The target is an NAD(P)-dependent oxidoreductase from Lysinibacillus, possibly a single domain of it: MNRKLGFIGLGNMGLPMSINLLKANYEVYGFDTNAKAVELFTEAGGIGLESAKDVAKQCDVVMTSLPTPQIVEMVYLSEEGIIHHAKKGALLIDFSTVNPDLNDSLHKEASTLGLRYLGAPVSGGVIGAVNATLTIMVGGDKDDYDSASEIFGIVGKKSII

The starting design is an 82-residue minibinder: EPLLTITFSSDDPRRIAGAQFYASDAEETLEYALEYFRRGRPVTITSPDGREKTFRRDSDEEYPATAQAIREYVDELLRRLQ

The binder lays its second strand along target residues V138 to G140 and its first helix across P100, P121, S123 and M137. The loop between them faces the target's T135 and K157. Residues numbered above 82 belong to the target, and all mutations are in the binder. Every structure and outcome here comes from computation, not experiment. Each round is compared with the baseline, the best design so far.

Round 1 changes A to V at position 19, a second-strand residue that packs against M137. Is this variant worth pursuing for binding? No, it is predicted to bind far worse, and the baseline stays. No reliable pose emerges. The likely reason is that the space beside M137 fits a methyl group and little more.

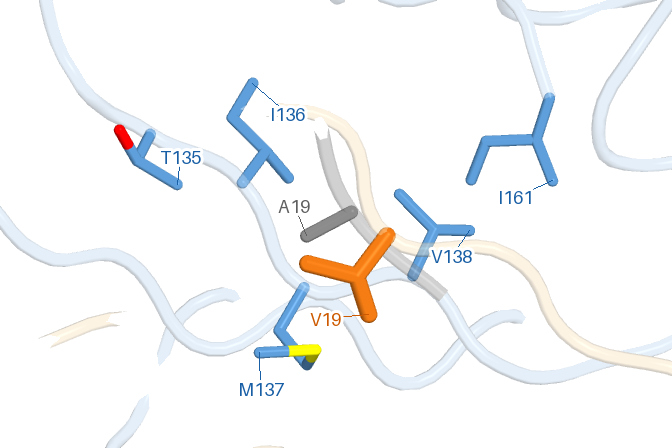
A to V at position 19, laid onto the baseline's pose near M137 and V138, with the old side chain gray, the new one orange and target residues blue. The close-ups each come from a single predicted structure, whose polar contacts are dashed; the text follows the consensus of the predictions, so the two can differ.

Round 2 changes A to E at position 33, where the first helix just grazes M137. What does this do to the strength of the complex? It weakens the modelled complex greatly, leaving the binder's placement uncertain. Glutamate probably brings unwelcome bulk and charge to a nonpolar spot.

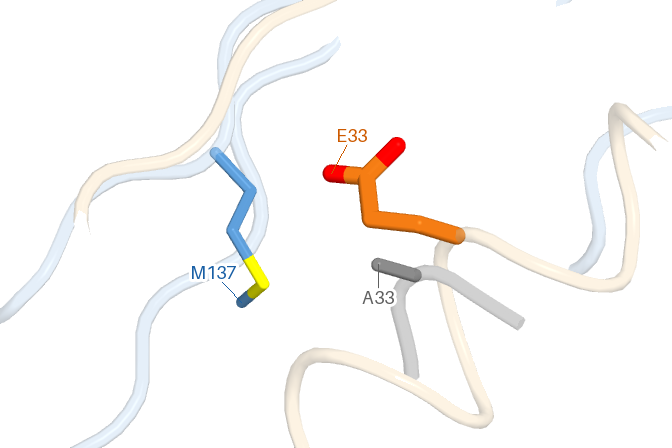
A to E at position 33, with the target's M137.

Round 3 changes Q to Y at position 20. This second-strand glutamine rests on S159 and I160 and hydrogen-bonds to the I160 backbone. Is the variant likely to gain or lose affinity? It is predicted to lose a great deal, and it has no trustworthy pose. A rigid ring may be unable to fit where the slimmer amide does.

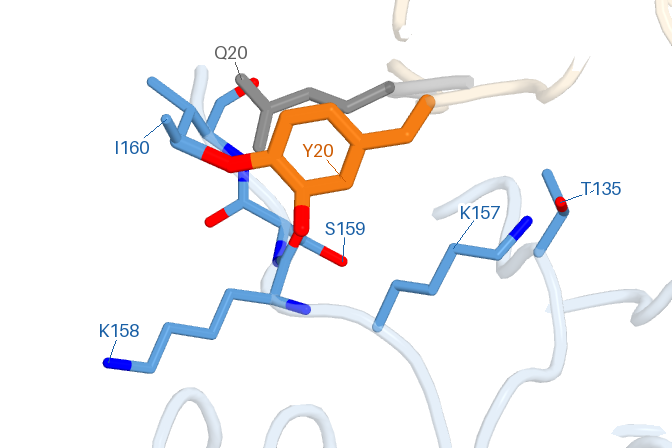
Q to Y at position 20, near the target's K157, S159 and I160.

Round 4 alters the first helix: T to S at position 29, Y to P at position 32 and Y to V at position 36. T29 touches T135, Y32 packs on P121 and M137 and hydrogen-bonds to the V98 backbone, and Y36 lies against P100. Is there any binding penalty? Yes, a large predicted one, with no dependable pose. Proline tends to break helices and all three side chains shrink, but the blame cannot be divided.

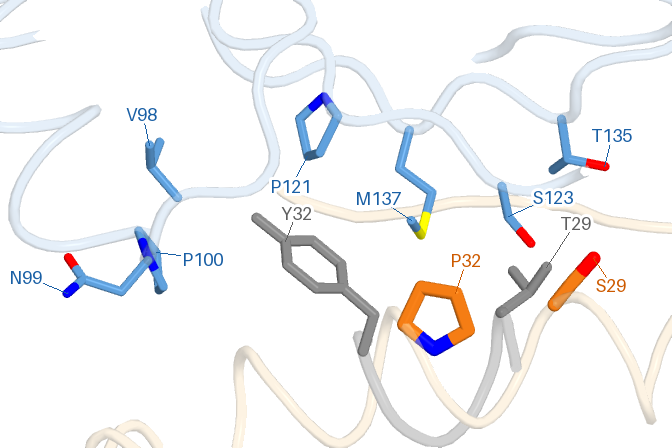
Y to P at position 32 and T to S at position 29, near the target's P121, T135 and M137.

Round 5 combines F to V at position 8, R to L at position 14 and Y to W at position 36. F8, in the first strand, only brushes M137. The loop residue R14 bonds backbone to backbone with K142, and Y36 meets P100. Is this variant worth pursuing? No, its computed binding is far worse and its position unresolved. Tryptophan might crowd P100, or valine might underfill the binder's core.

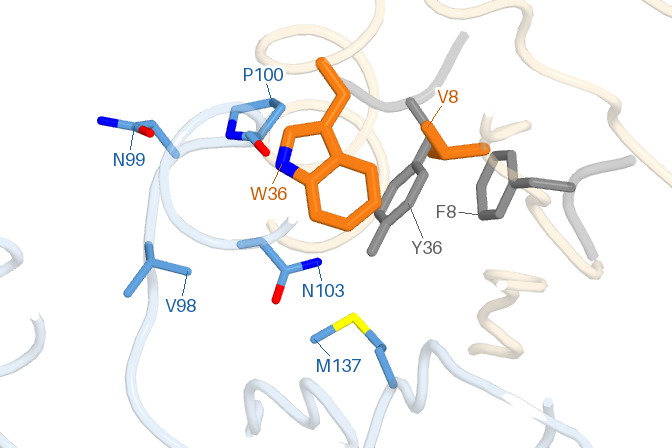
Y to W at position 36 and F to V at position 8, near the target's P100, N103 and M137.

Round 6 makes R to S at position 14, Q to E at position 20 and Y to L at position 32. The old residues contact the K142 backbone, S159 and I160, and the patch around P121 and M137, respectively. What happens to the strength of the complex? It drops sharply in the prediction, and no convincing pose remains. Losing the aromatic ring or the amide's hydrogen-bond donor could each contribute, though neither is tested alone.

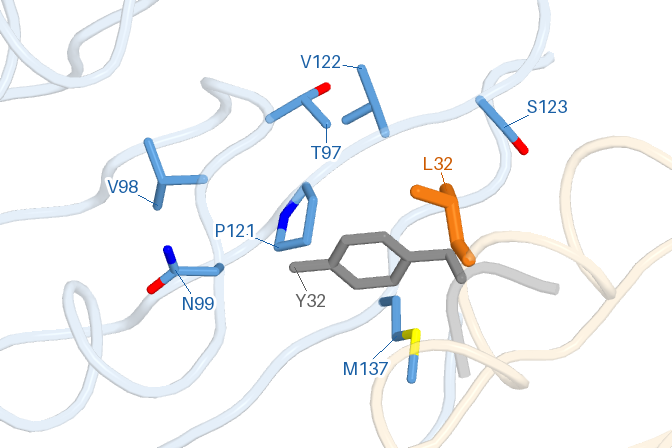
Y to L at position 32, near the target's V98, P121 and M137.

Round 7 tries G to W at position 18, Y to E at position 22 and Y to M at position 32. G18 pairs with the V138 backbone, Y22 in the loop leans on K157, and Y32 covers P121 and M137. Should affinity rise or fall? It is expected to fall steeply, and the binder cannot be placed reliably. Tryptophan in a glycine's space is a plausible culprit, but its companions may share the blame.

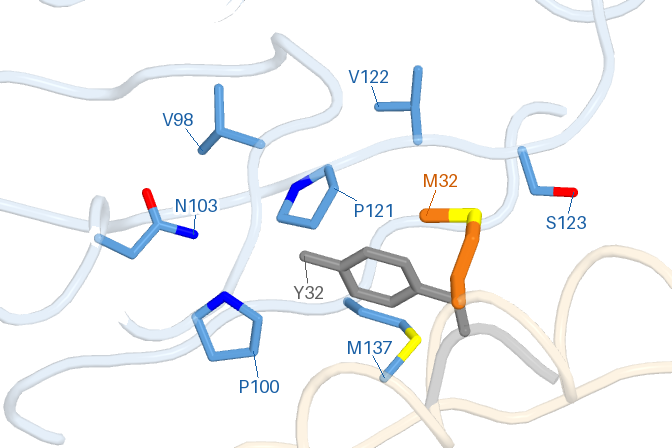
Y to M at position 32, near the target's P100, P121 and M137.

Round 8 changes T to V at position 29, the helix residue that touches T135. Does binding pay a penalty? No, the prediction shows a bonus, and this variant becomes the baseline. V29 packs against M137 instead. Valine keeps threonine's branched shape while replacing its hydroxyl with a methyl, which probably suits the nonpolar methionine better.

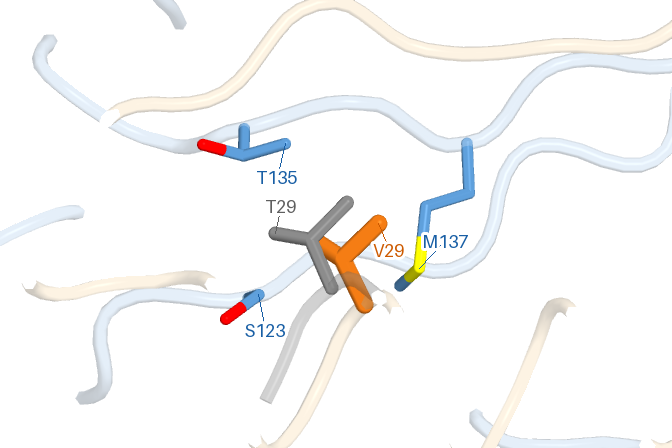
T to V at position 29, with the target's S123, T135 and M137.

Round 9 changes R to N at position 14, whose backbone bonds to K142. Is this one worth pursuing? No, it is predicted to bind much worse, without a settled pose. The contacts do not explain this, since asparagine could make the same backbone bond.

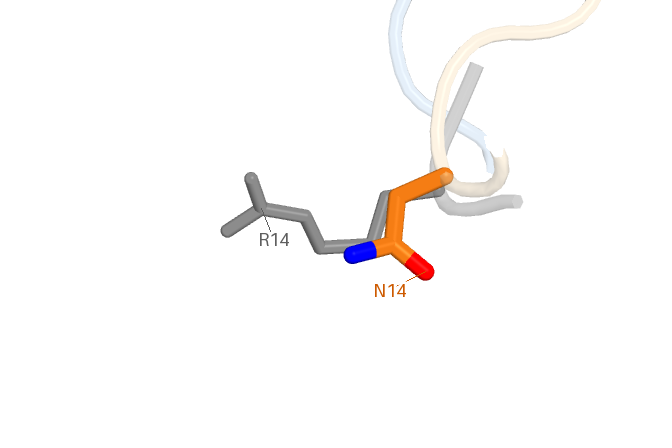
R to N at position 14, with no target residue close enough to be drawn.

Round 10 changes G to I at position 18, where the strand pairs with V138. What does this do to the complex? It weakens it severely in the model, and no credible pose is found. As with tryptophan earlier, there may be no room for a bulky side chain where the backbones meet.

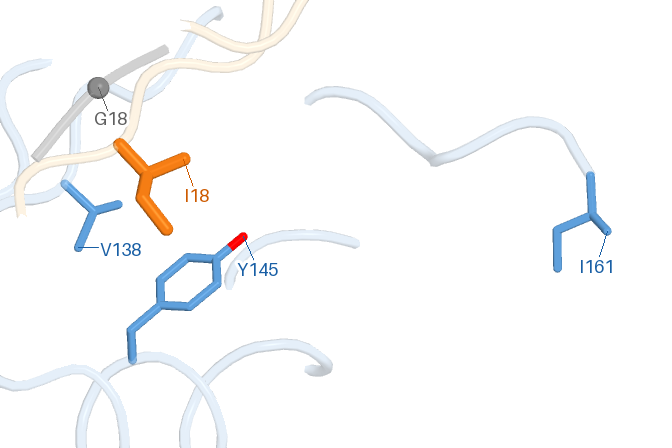
G to I at position 18, near the target's V138, Y145 and I161.

Round 11 changes T to L at position 7, a first-strand residue in faint contact with I161. Is a gain or a loss of affinity more likely? A large loss is predicted, and the pose becomes uncertain. So marginal a contact offers no clear explanation.

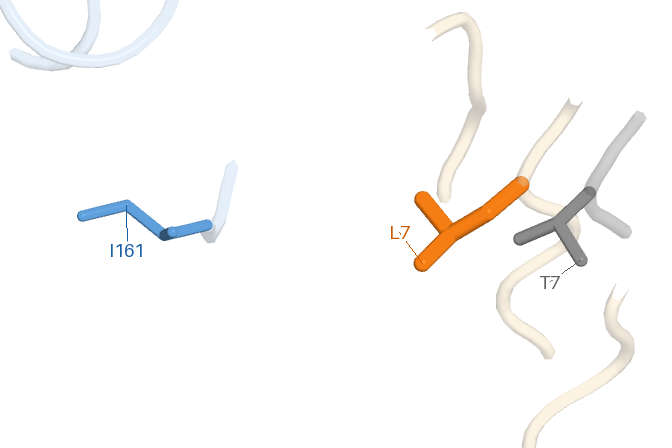
T to L at position 7, with the target's I161.

Round 12 combines F to L at position 8, Q to N at position 20 and Y to D at position 22. In this baseline F8 has no steady target contact, Q20 rests on S159 and bonds to the I160 backbone, and Y22 leans on K157. Is there a binding penalty? None is predicted. Modelled binding improves, and all three mutations enter the baseline.

L8 still makes no steady contact. N20 keeps glutamine's contacts and adds a hydrogen bond to S159, while D22 forms a salt bridge with K157. Elsewhere the binder's D25 gains packing on T135, and its Y32 loses packing on P100 and a hydrogen bond to N103. The new polar pairings plausibly drive the gain, though no mutation is isolated.

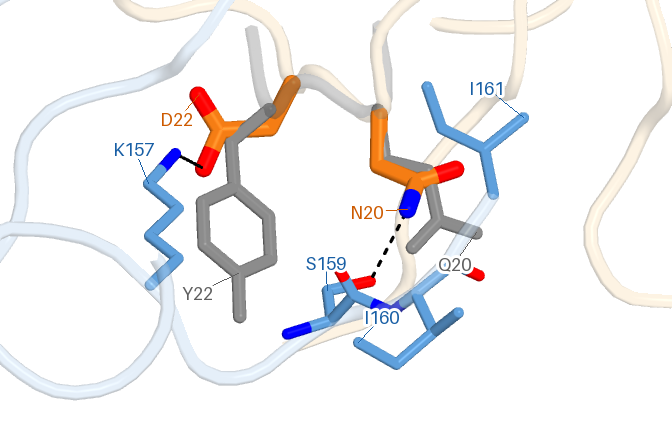
Q to N at position 20 and Y to D at position 22, near the target's K157, S159 and I160.

Round 13 makes A to L at position 19, Y to E at position 32 and R to Q at position 39. A19 and Y32 both pack on M137, and Y32 also on P121. R39, in the helix, touches P100 and forms a salt bridge with D101. Does this variant merit pursuit? No, predicted binding is far worse, with no reliable pose. Crowding at 19, charge on a nonpolar patch and removal of the salt bridge are all possible causes.

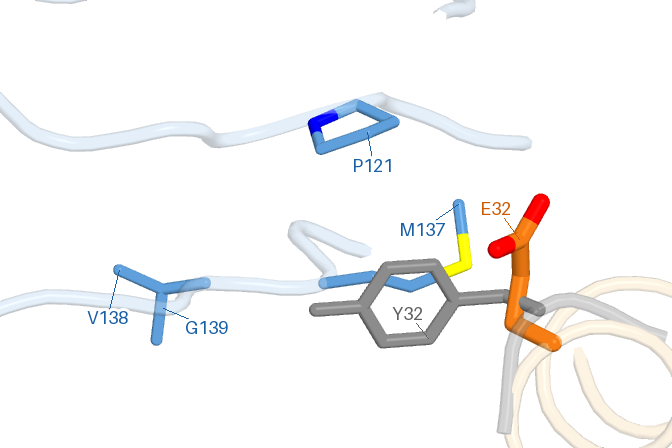
Y to E at position 32, laid onto the baseline's pose near the target's P121 and M137.

Round 14 changes A to H at position 17, a second-strand residue that scarcely reaches V138 and G139. How does the strength of the complex respond? It rises in the prediction, so H17 joins the baseline. The histidine packs on G139. Glycine has no side chain, which probably leaves room for a flat ring to lie against the target's backbone.

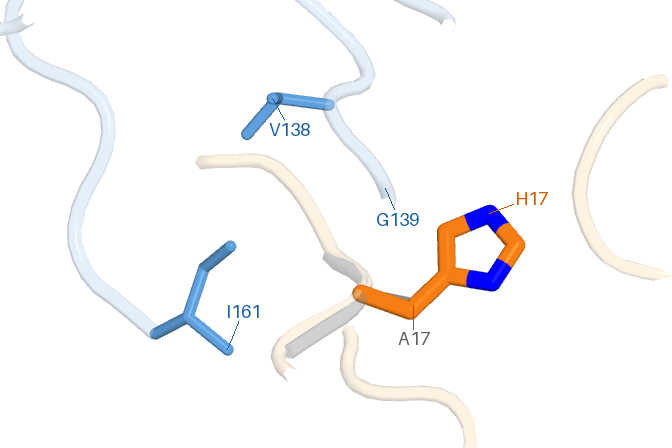
A to H at position 17, with the target's V138, G139 and I161.

Round 15 combines I to L at position 16, Y to S at position 36 and R to M at position 39. I16, in the second strand, pairs with the G140 backbone and packs on K142, Y145 and I161. Y36 and R39 both touch P100, with Y36 hydrogen-bonding to N103 and R39 bridging to D101. Is affinity likely to be gained or lost? Much is predicted to be lost, along with any dependable pose. Serine and methionine probably cannot reproduce the helix's polar contacts, but leucine may matter too.

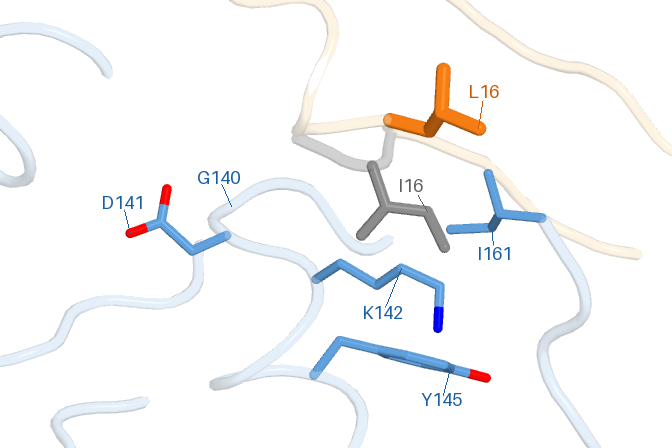
I to L at position 16, laid onto the baseline's pose near the target's K142, Y145 and I161.

Round 16 makes I to L at position 16 alone, replacing the residue that pairs with G140 and packs on K142, Y145 and I161. Is there any penalty? Yes, predicted binding is worse, and the baseline stands. L16 keeps the G140, K142 and Y145 contacts but trades I161 for V138 and I160, while the binder's R39 gains a salt bridge with D104. Isoleucine's branching probably suits the strand and pocket better. This milder loss suggests that the helix mutations added to the damage in round 15.

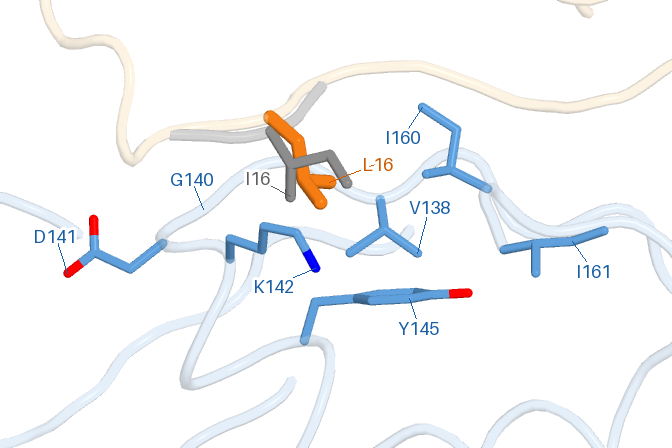
I to L at position 16, with the target's V138, K142, Y145, I160 and I161.

The best design carries L8, H17, N20, D22 and V29, and is predicted to bind far better than the start, in a confidently modelled pose: EPLLTITLSSDDPRRIHGANFDASDAEEVLEYALEYFRRGRPVTITSPDGREKTFRRDSDEEYPATAQAIREYVDELLRRLQ

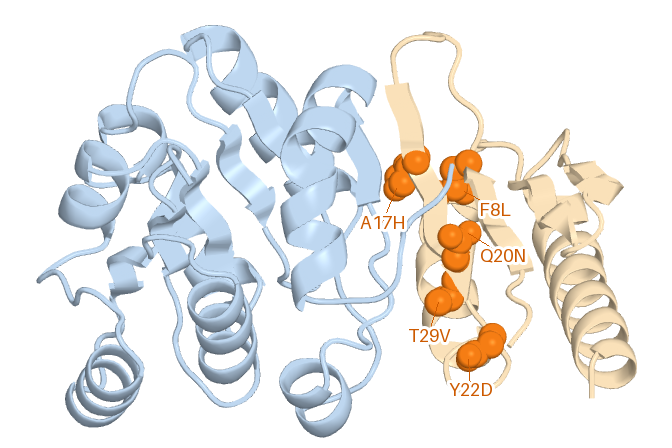
The whole final complex, with the target pale blue, the binder pale orange and the side chains that differ from the start as orange spheres.

The predictions favor a binder strand that pairs with the target's V138 and G140, with closely fitted side chains: isoleucine at 16 against Y145 and I161, histidine at 17 over G139, glycine at 18 and alanine at 19. Just before it, R14 is best kept, and R15 meets H107 and D141. Beyond it, the favored design uses short polar residues. N20 ends up bonding to the K158 backbone and packing on I160, while D22 and D25 pair with K157.

On the helix, the predictions favor nonpolar cover for M137 from V29 and Y32, with Y36 and R39 holding P100, N103 and D101. Every variant replacing Y32, Y36 or R39 fares far worse, though always with other mutations present. The changes to avoid are added bulk at 18 and 19, a large ring at 20, glutamate at 33, and leucine at 7 or 16.